The target is the CheW-like domain-containing protein from Desulfofervidus auxilii.

Target sequence: MEEKQHFEETLLKEALSLRKGKIEEEKKTITEMIYFRLGKEYYAIRLKEAREISSRLPVYPVPGTESHILGVTNIRGEIIPVIDLKLRLDLGKTDLNESFYIIVIKAFEEPLAMAVDVVEDIVEVSEILPCDKGLLKGKIQIKEKVIGILDLKRVFYPDEE

Starting minibinder sequence: NSSRERRQGEFFVAQLAFFFPINPEISEELRQRLLDLKERFAETGDEEALKEGRRLMSDYFNQ

Computed backbone of the complex, before any changes:
């Protein structure tokens, strides 16, 4: 009687261990990401963090602002600061005379945007690899590309030193 | 002030640096209200001052 109960508890423990392993694999969420390019490097944010994307919005430089502020754009009377993400990431500067995309962010109460060279695609990913380096909070692999997932809090609001 | 508050202030300054030159005919009342909101945020960190400033600028464009 005790041997049968112990055997059943062992089987239950093994079943829970297998389910835990399966649950951990199934806990990988399917996340919609938008990824974009800055020079030869790839970065992404969650699609839900983007409000809108445009390649046709003018950006007006504003003198006397921080160097990472590329300028502002006016969307239907909403004046939105645009950061130079390439500069923020130490990858050079965005050239206002060349084509670029503006990604308007909805992750904050404050209306903010970032300029990127090219918006590549929207993808569904199930596996996000750890990365807590600089302005990144994760990374993903898509085919031959390693794509850094931005931590938008760090991008727009650096911590105090 | 925190570095976050400093950055929020910098974004608001950028908005004003665009808004004022393109709207040279705004009333002195509106100009002073926006400048007062900038100073209120700088002194207190009150994010409602920034939200009100953004609302005033947006309302101006929609009149």
């Amino acid at each position: 009687m005790e041997e049968k109960q112990h055997f059943e508890e062992t089987l239950l423990k093994e079943a829970l261990s297998l389910r835990k392993g399966k649950i951990e694999e199934e806990k990988k969420t399917i996340t919609e990401m938008i990824y974009f390019r800055l020079g030869k490097e790839y970065y992404a944010i969650r699609l839900k963090e983007a409000r809108e994307i445009s390649s046709r919005l003018p950006v007006y430089p504003v003198p006397g602002t921080e160097s990472h502020i590329l300028g502002v754009t006016n969307i239907r009377g909403e004046i939105i600061p645009v950061i130079d993400l390439k500069l923020r990431l130490d990858l050079g500067k965005t050239d206002l005379n060349e084509s670029f995309y503006i990604i308007v962010i909805k992750a904050f109460e404050e209306p903010l945007a970032m300029a990127v060279d090219v918006v590549e695609d929207i993808v569904e990913v199930s596996e996000i690899l750890p990365c807590d380096k600089g302005l990144l909070k994760g990374k993903i692999q898509i085919k031959e590309k390693v794509i850094g997932i931005l931590d938008l809090k760090r991008v727009f609001y650096p911590d105090e030193e | 002030n925190s570095s976050r508050e400093r950055r929020q202030g910098e974004f608001f300054v950028a908005q004003l640096a665009f808004f004022f030159p393109i709207n040279p005919e705004i009333s002195e009342e509106l100009r002073q209200r926006l400048l007062d909101l900038k100073e209120r945020f700088a002194e207190t960190g009150d994010e409602e001052a920034l939200k009100e400033g953004r609302r005033l600028m947006s309302d101006y464009f929609n009149q």

All structures here, and every gain, loss or tie in binding, are computed rather than measured.

## Trial 1

If S2D/E10R/A14V is tested, it is predicted to come out far behind the parent sequence, here the starting design. The variant has no reliable docked position. In the parent's first helix, Ser2 makes no lasting contact, Glu10 lies against the target's like-charged Glu66, and Ala14 rests on target Ile69. Arginine should suit Glu66, but branched valine may crowd Ile69 and is less comfortable in a helix. The three effects cannot be separated.

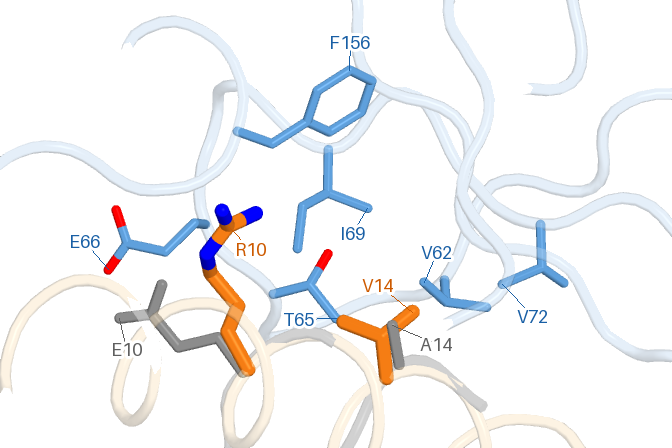
E10R and A14V laid onto the parent's pose near target Glu66 and Ile69, with old side chains gray, new ones orange and target residues blue. Throughout, dashed lines are the polar contacts of just the one model drawn; only those that persist from model to model count as bonds in the text.

## Trial 2

For the R7N variant, predicted binding deteriorates sharply. Like the arginine before it, binder Asn7 touches target Tyr157 and Pro158, and it adds a hydrogen bond to the Pro158 backbone. Elsewhere, binder Phe11 loses contact with target Ile83. That loss may contribute, but the contacts do not clearly explain so large a drop.

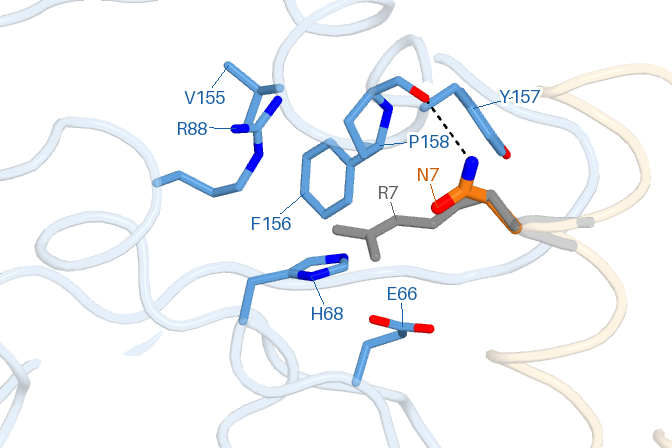
R7N beside target Tyr157 and Pro158.

## Trial 3

In terms of binding the target, R7N/F18Y/F61L is expected to make the binder superior to the parent sequence. In helix 1, Tyr18 keeps the phenylalanine's contacts with target Tyr60, Val72, Asn74 and Ile79, and gains a hydrogen bond to Asn74. Tyrosine plausibly suits this patch by offering a ring to the nonpolar residues and a hydroxyl to the polar one.

In helix 3, Leu61 preserves the contacts with target Gly77 and Ile79. Asn7 still meets target Tyr157 and Pro158, and Phe11 again loses Ile83. Since R7N fares badly alone, the gain probably involves F18Y, F61L or both. All three mutations enter the parent sequence.

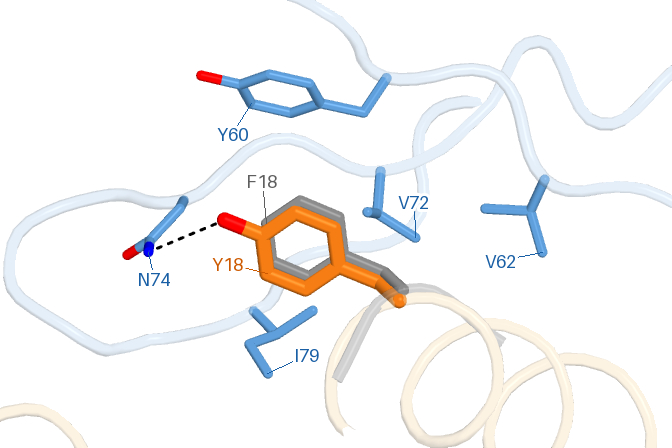
F18Y among target Tyr60, Val72, Asn74 and Ile79.

## Trial 4

When R4K/F11V/K51M is introduced into the parent sequence, modelled binding declines steeply, and no convincing complex forms. The parent's Phe11 sits among target Ile69, Pro81, Leu112, Phe156 and Tyr157, a largely hydrophobic pocket that valine is probably too small to fill. That is the likeliest cause, although the mutations also replace Arg4, which leans on target Tyr157, and Lys51, which has no regular partner.

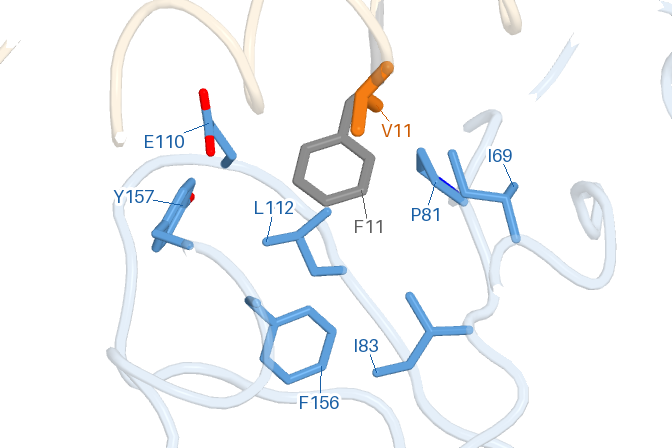
F11V laid onto the parent's pose near target Ile69, Pro81, Leu112 and Phe156.

## Trial 5

Due to E10Y/Q15Y/K51A, the predicted interaction is severely undermined, leaving the binder's placement uncertain. The parent's Gln15, in helix 1, hydrogen-bonds to the backbone of target Ile79 and lies against Ile79 and Pro81. A rigid tyrosine ring may be unable to reproduce that fit. E10Y removes the like-charge pairing with target Glu66 but adds bulk, while K51A trims a residue with no persistent contact. No one mutation can be blamed.

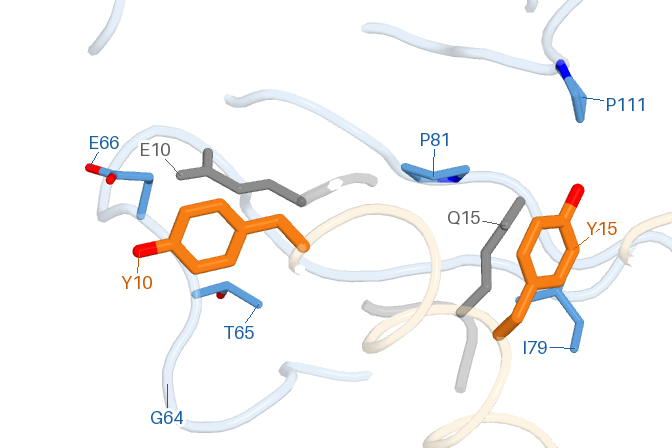
E10Y and Q15Y laid onto the parent's pose near target Glu66, Ile79 and Pro81.

## Trial 6

S3E/A17K/K51S greatly weakens computed binding, and the model finds no dependable arrangement of the two chains. In the parent, Ser3 hydrogen-bonds to the backbone of target Pro158, and Ala17 sits against target Val62. Glutamate at position 3 could forfeit that bond and be repelled by the target's Asp159 and Glu160. A long, charged lysine at position 17 may fit poorly against valine. Either could matter more than the change at the unengaged Lys51.

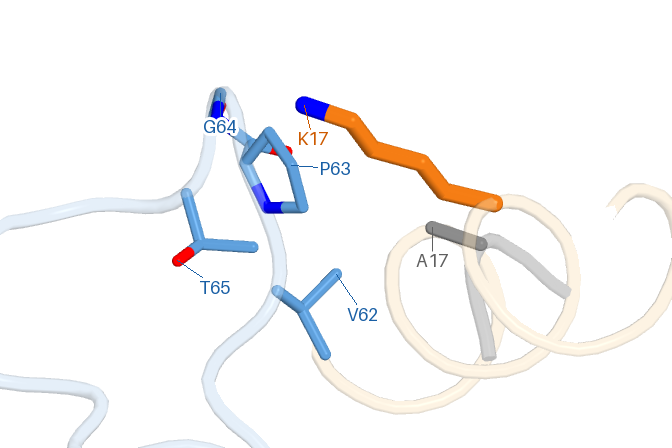
A17K laid onto the parent's pose beside target Val62 and Pro63.

## Trial 7

If E10G/K51R/L61M is tested, it should fall far behind the parent sequence in predicted binding. Binder Gly10 gives up target Glu66 and only grazes Thr65 and Ile69. Arg51 gains a salt bridge to target Glu109, while Met61 keeps Gly77 but loses Ile79. Binder Gln8 replaces Asn7 against target Tyr157, and Phe11 regains Ile83.

The charge changes look favorable, so the cost may come from glycine loosening helix 1 or from thinner coverage of Ile79.

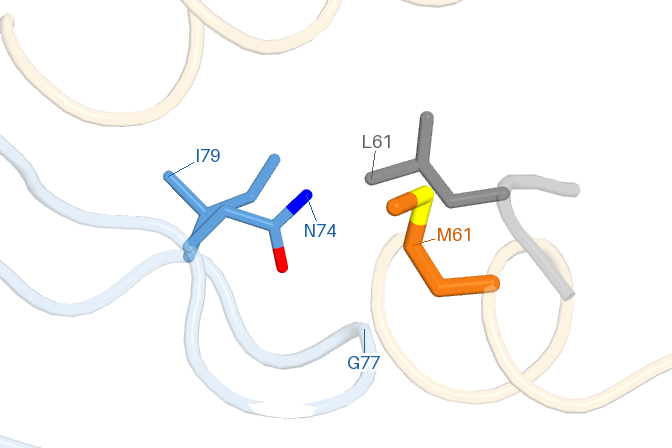
L61M near target Gly77 and Ile79.

## Trial 8

For the N7S/Y18M/L61I variant, binding is predicted to deteriorate substantially. Binder Ser7 keeps target Tyr157 but loses Pro158. Met18 touches the same residues as the tyrosine, without the hydrogen bond to target Asn74. Ile61 keeps target Gly77 but misses Ile79.

Binder Met57 also leaves Ile79, and Asn62 loses its hydrogen bond to the backbone of target Arg76, suggesting that the end of helix 3 is less well seated. A new salt bridge from binder Arg54 to target Glu110 and renewed contact between Phe11 and Ile83 apparently do not compensate.

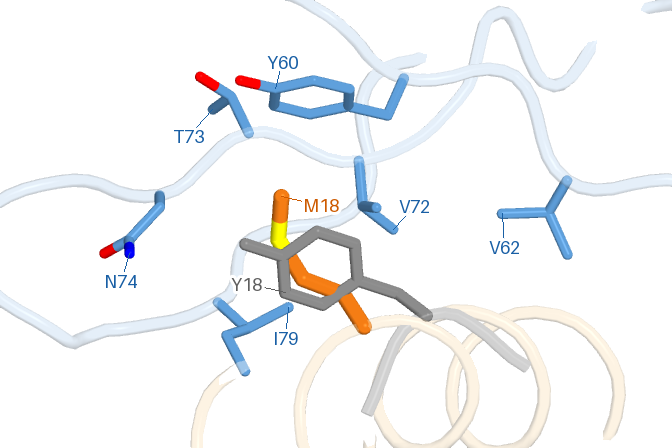
Y18M among target Tyr60, Val72, Asn74 and Ile79.

## Trial 9

In terms of predicted binding, R54H makes the binder far inferior to the parent sequence. Arg54 extends from helix 3 to the target loop carrying Glu110 and Pro111. His54 holds no lasting contact, and a new one between binder Ala14 and target Val62 does not make up the difference. Histidine is shorter and mostly neutral, so this acidic loop probably favors arginine's reach and positive charge.

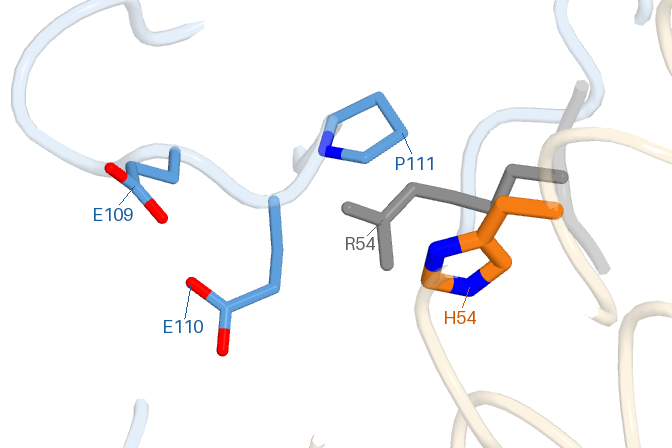
R54H near target Glu109, Glu110 and Pro111.

## Trial 10

When L50Y is introduced into the parent sequence, computed binding declines. Leu50, in helix 3, only brushes target Glu110, whereas Tyr50 settles against it. However, binder Arg54 loses target Pro111 and Asn7 loses Pro158. The larger ring may nudge the binder out of its fit, gaining a peripheral contact at the expense of more useful ones.

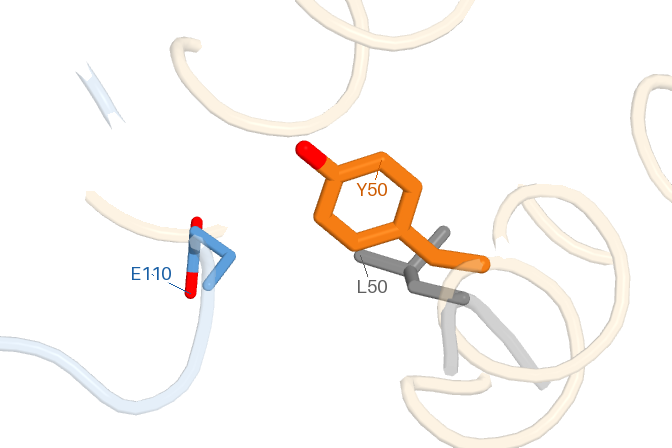
L50Y beside target Glu110.

## Trial 11

Due to S3N/Q8W/S58L, the modelled interaction is heavily undermined, with no trustworthy binding mode. The mutations replace three polar binder residues: Ser3, bonded to the backbone of target Pro158; Gln8, which touches and hydrogen-bonds to target Glu110; and Ser58, lightly touching target Gly77 and Glu78. Tryptophan and leucine may be too bulky and nonpolar for these sites, though their individual effects are unknown.

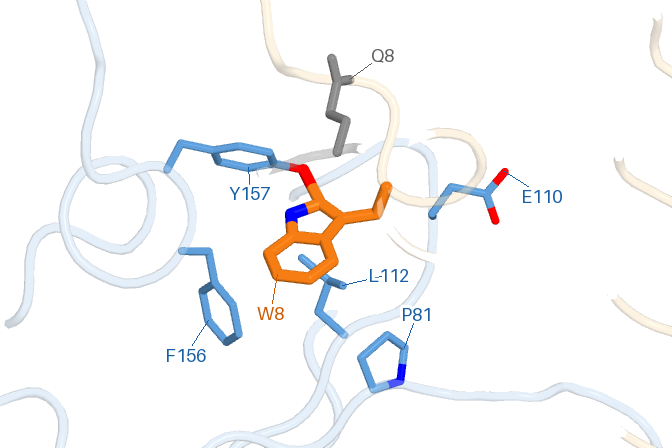
Q8W laid onto the parent's pose near target Glu110, Phe156 and Tyr157.

## Trial 12

S58T leaves predicted binding essentially unchanged. Where the serine in helix 3 skims target Gly77 and Glu78, threonine sits against Gly77 and hydrogen-bonds to its backbone. A small hydroxyl side chain suits this exposed backbone, but the bond may merely replace one to water. The parent sequence keeps Ser58.

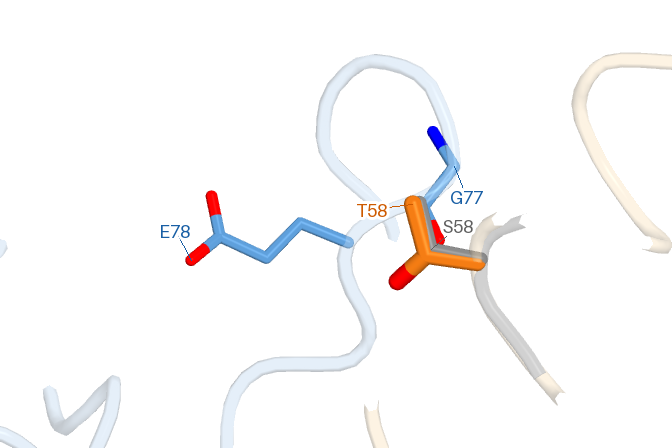
S58T beside target Gly77 and Glu78.

## Trial 13

If E47K is tested, it is expected to come out ahead of the parent sequence. Neither glutamate nor lysine at this helix 3 position keeps a contact with the target, so contacts do not explain the gain. The charge reversal might improve longer-range attraction to target Glu109 and Glu110, or stabilize the binder itself. E47K joins the parent sequence.

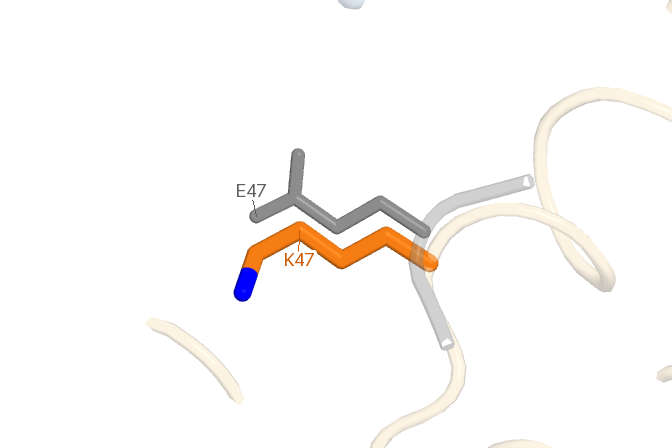
E47K, with no target residue close enough to be drawn.

## Trial 14

For the Q15D variant, predicted binding deteriorates drastically, and the binder has no well-defined position. This single mutation removes the glutamine that hydrogen-bonds to the backbone of target Ile79 and touches Ile79 and Pro81. Aspartate is shorter, lacks a side-chain hydrogen-bond donor, and brings a charge to a nonpolar surface. Together with the variant containing Q15Y, this suggests that the site needs glutamine's particular length and neutral amide.

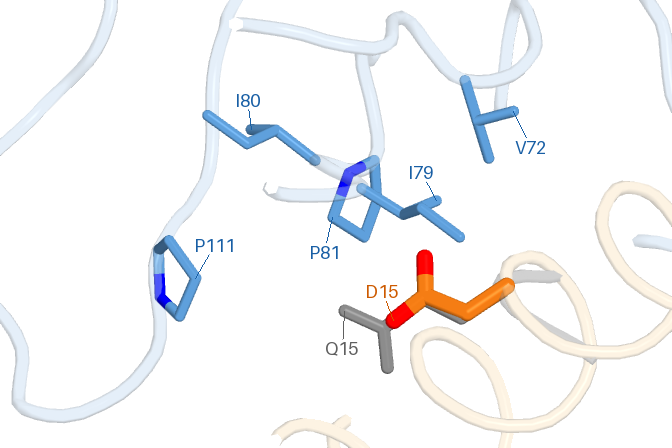
Q15D near target Ile79 and Pro81.

## Trial 15

In terms of binding the target, R6K/F11A/Y18F is predicted to make the binder far inferior to the parent sequence. No credible docking remains. Alanine would leave the pocket around target Ile69, Pro81, Leu112 and Phe156 largely empty, which probably matters most and echoes the variant containing F11V. Y18F also removes the hydroxyl available to target Asn74, and R6K alters the binder's salt-bridge partner for target Glu160.

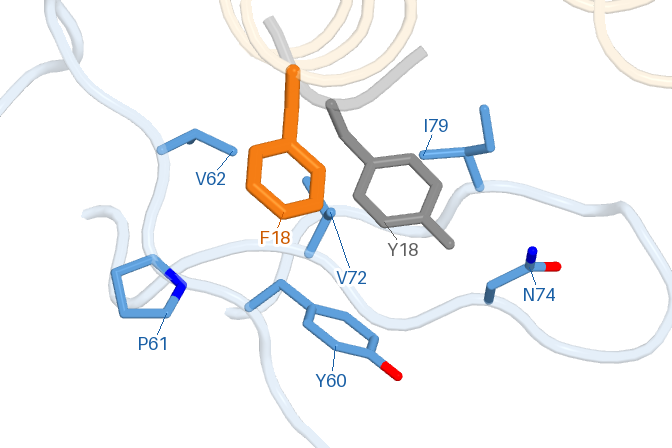
Y18F laid onto the parent's pose among target Tyr60, Val72, Asn74 and Ile79.

## Trial 16

When F11Y/A17G/S58T is introduced into the parent sequence, predicted binding improves. Binder Tyr11 retains target Ile69, Pro81, Leu112 and Phe156, trades Tyr157 for Ile83, and hydrogen-bonds to the Phe156 backbone. Gly17 has only slight contact with target Val62, where alanine rested, and Thr58 again bonds to the backbone of target Gly77.

S58T was neutral on the earlier parent and A17G reduces contact, so the likeliest contributor is tyrosine, which both fills the pocket and meets a polar group. F11Y is not tested alone, however. All three mutations are kept.

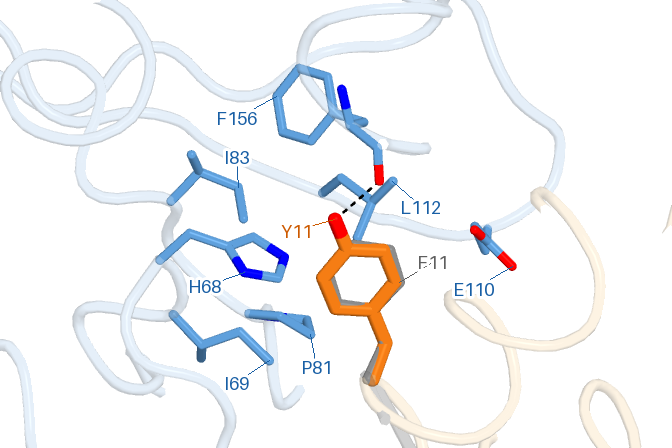
F11Y among target Ile69, Pro81, Ile83, Leu112 and Phe156.

## The resulting design

The best design carries R7N/F11Y/A17G/F18Y/E47K/S58T/F61L. It is predicted to bind far better than the starting design, with a confidently modelled interface.

Final sequence: NSSRERNQGEYFVAQLGYFFPINPEISEELRQRLLDLKERFAETGDKEALKEGRRLMTDYLNQ

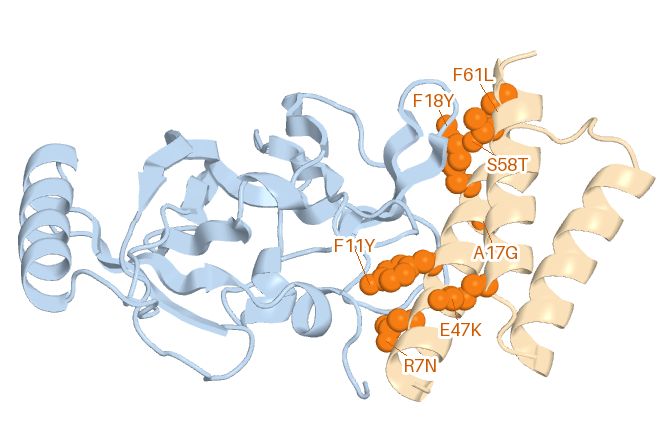
The whole final complex, with the target pale blue, the binder pale orange and side chains that differ from the start as orange spheres.

## What this target wants

The predictions favor a first helix anchored by aromatic residues at binder positions 11 and 18. Position 11 fills the pocket of target Ile69, Pro81, Ile83, Leu112 and Phe156, while position 18 covers Tyr60, Val72 and Ile79. Tyrosine appears to suit both, adding hydrogen bonds to the Phe156 backbone and to Asn74, though each arrived with other mutations. Between them, the predictions favor keeping Gln15 against the backbone of target Ile79.

Binder Phe19, Met57 and Leu61 complete the hydrophobic cover over Ile79, and the long, positive Arg54 reaches target Glu110 and Pro111. Polar residues line the edges: binder Ser3 and Asn7 at target Pro158, Gln8 at Glu110, Thr58 at Gly77 and Asn62 at Arg76. Serine does about as well at position 58, and lysine is preferred to glutamate at position 47.

Single mutations argue against Asp15, His54, Tyr50, and Asn7 without its accompanying changes. Combined mutations suggest, less firmly, avoiding small residues at position 11, bulky ones at 8, 14, 15, 17 and 58, and replacements at 61 that lose Ile79. An extra hydrogen bond or salt bridge does not by itself ensure better predicted binding, especially when existing contacts are lost.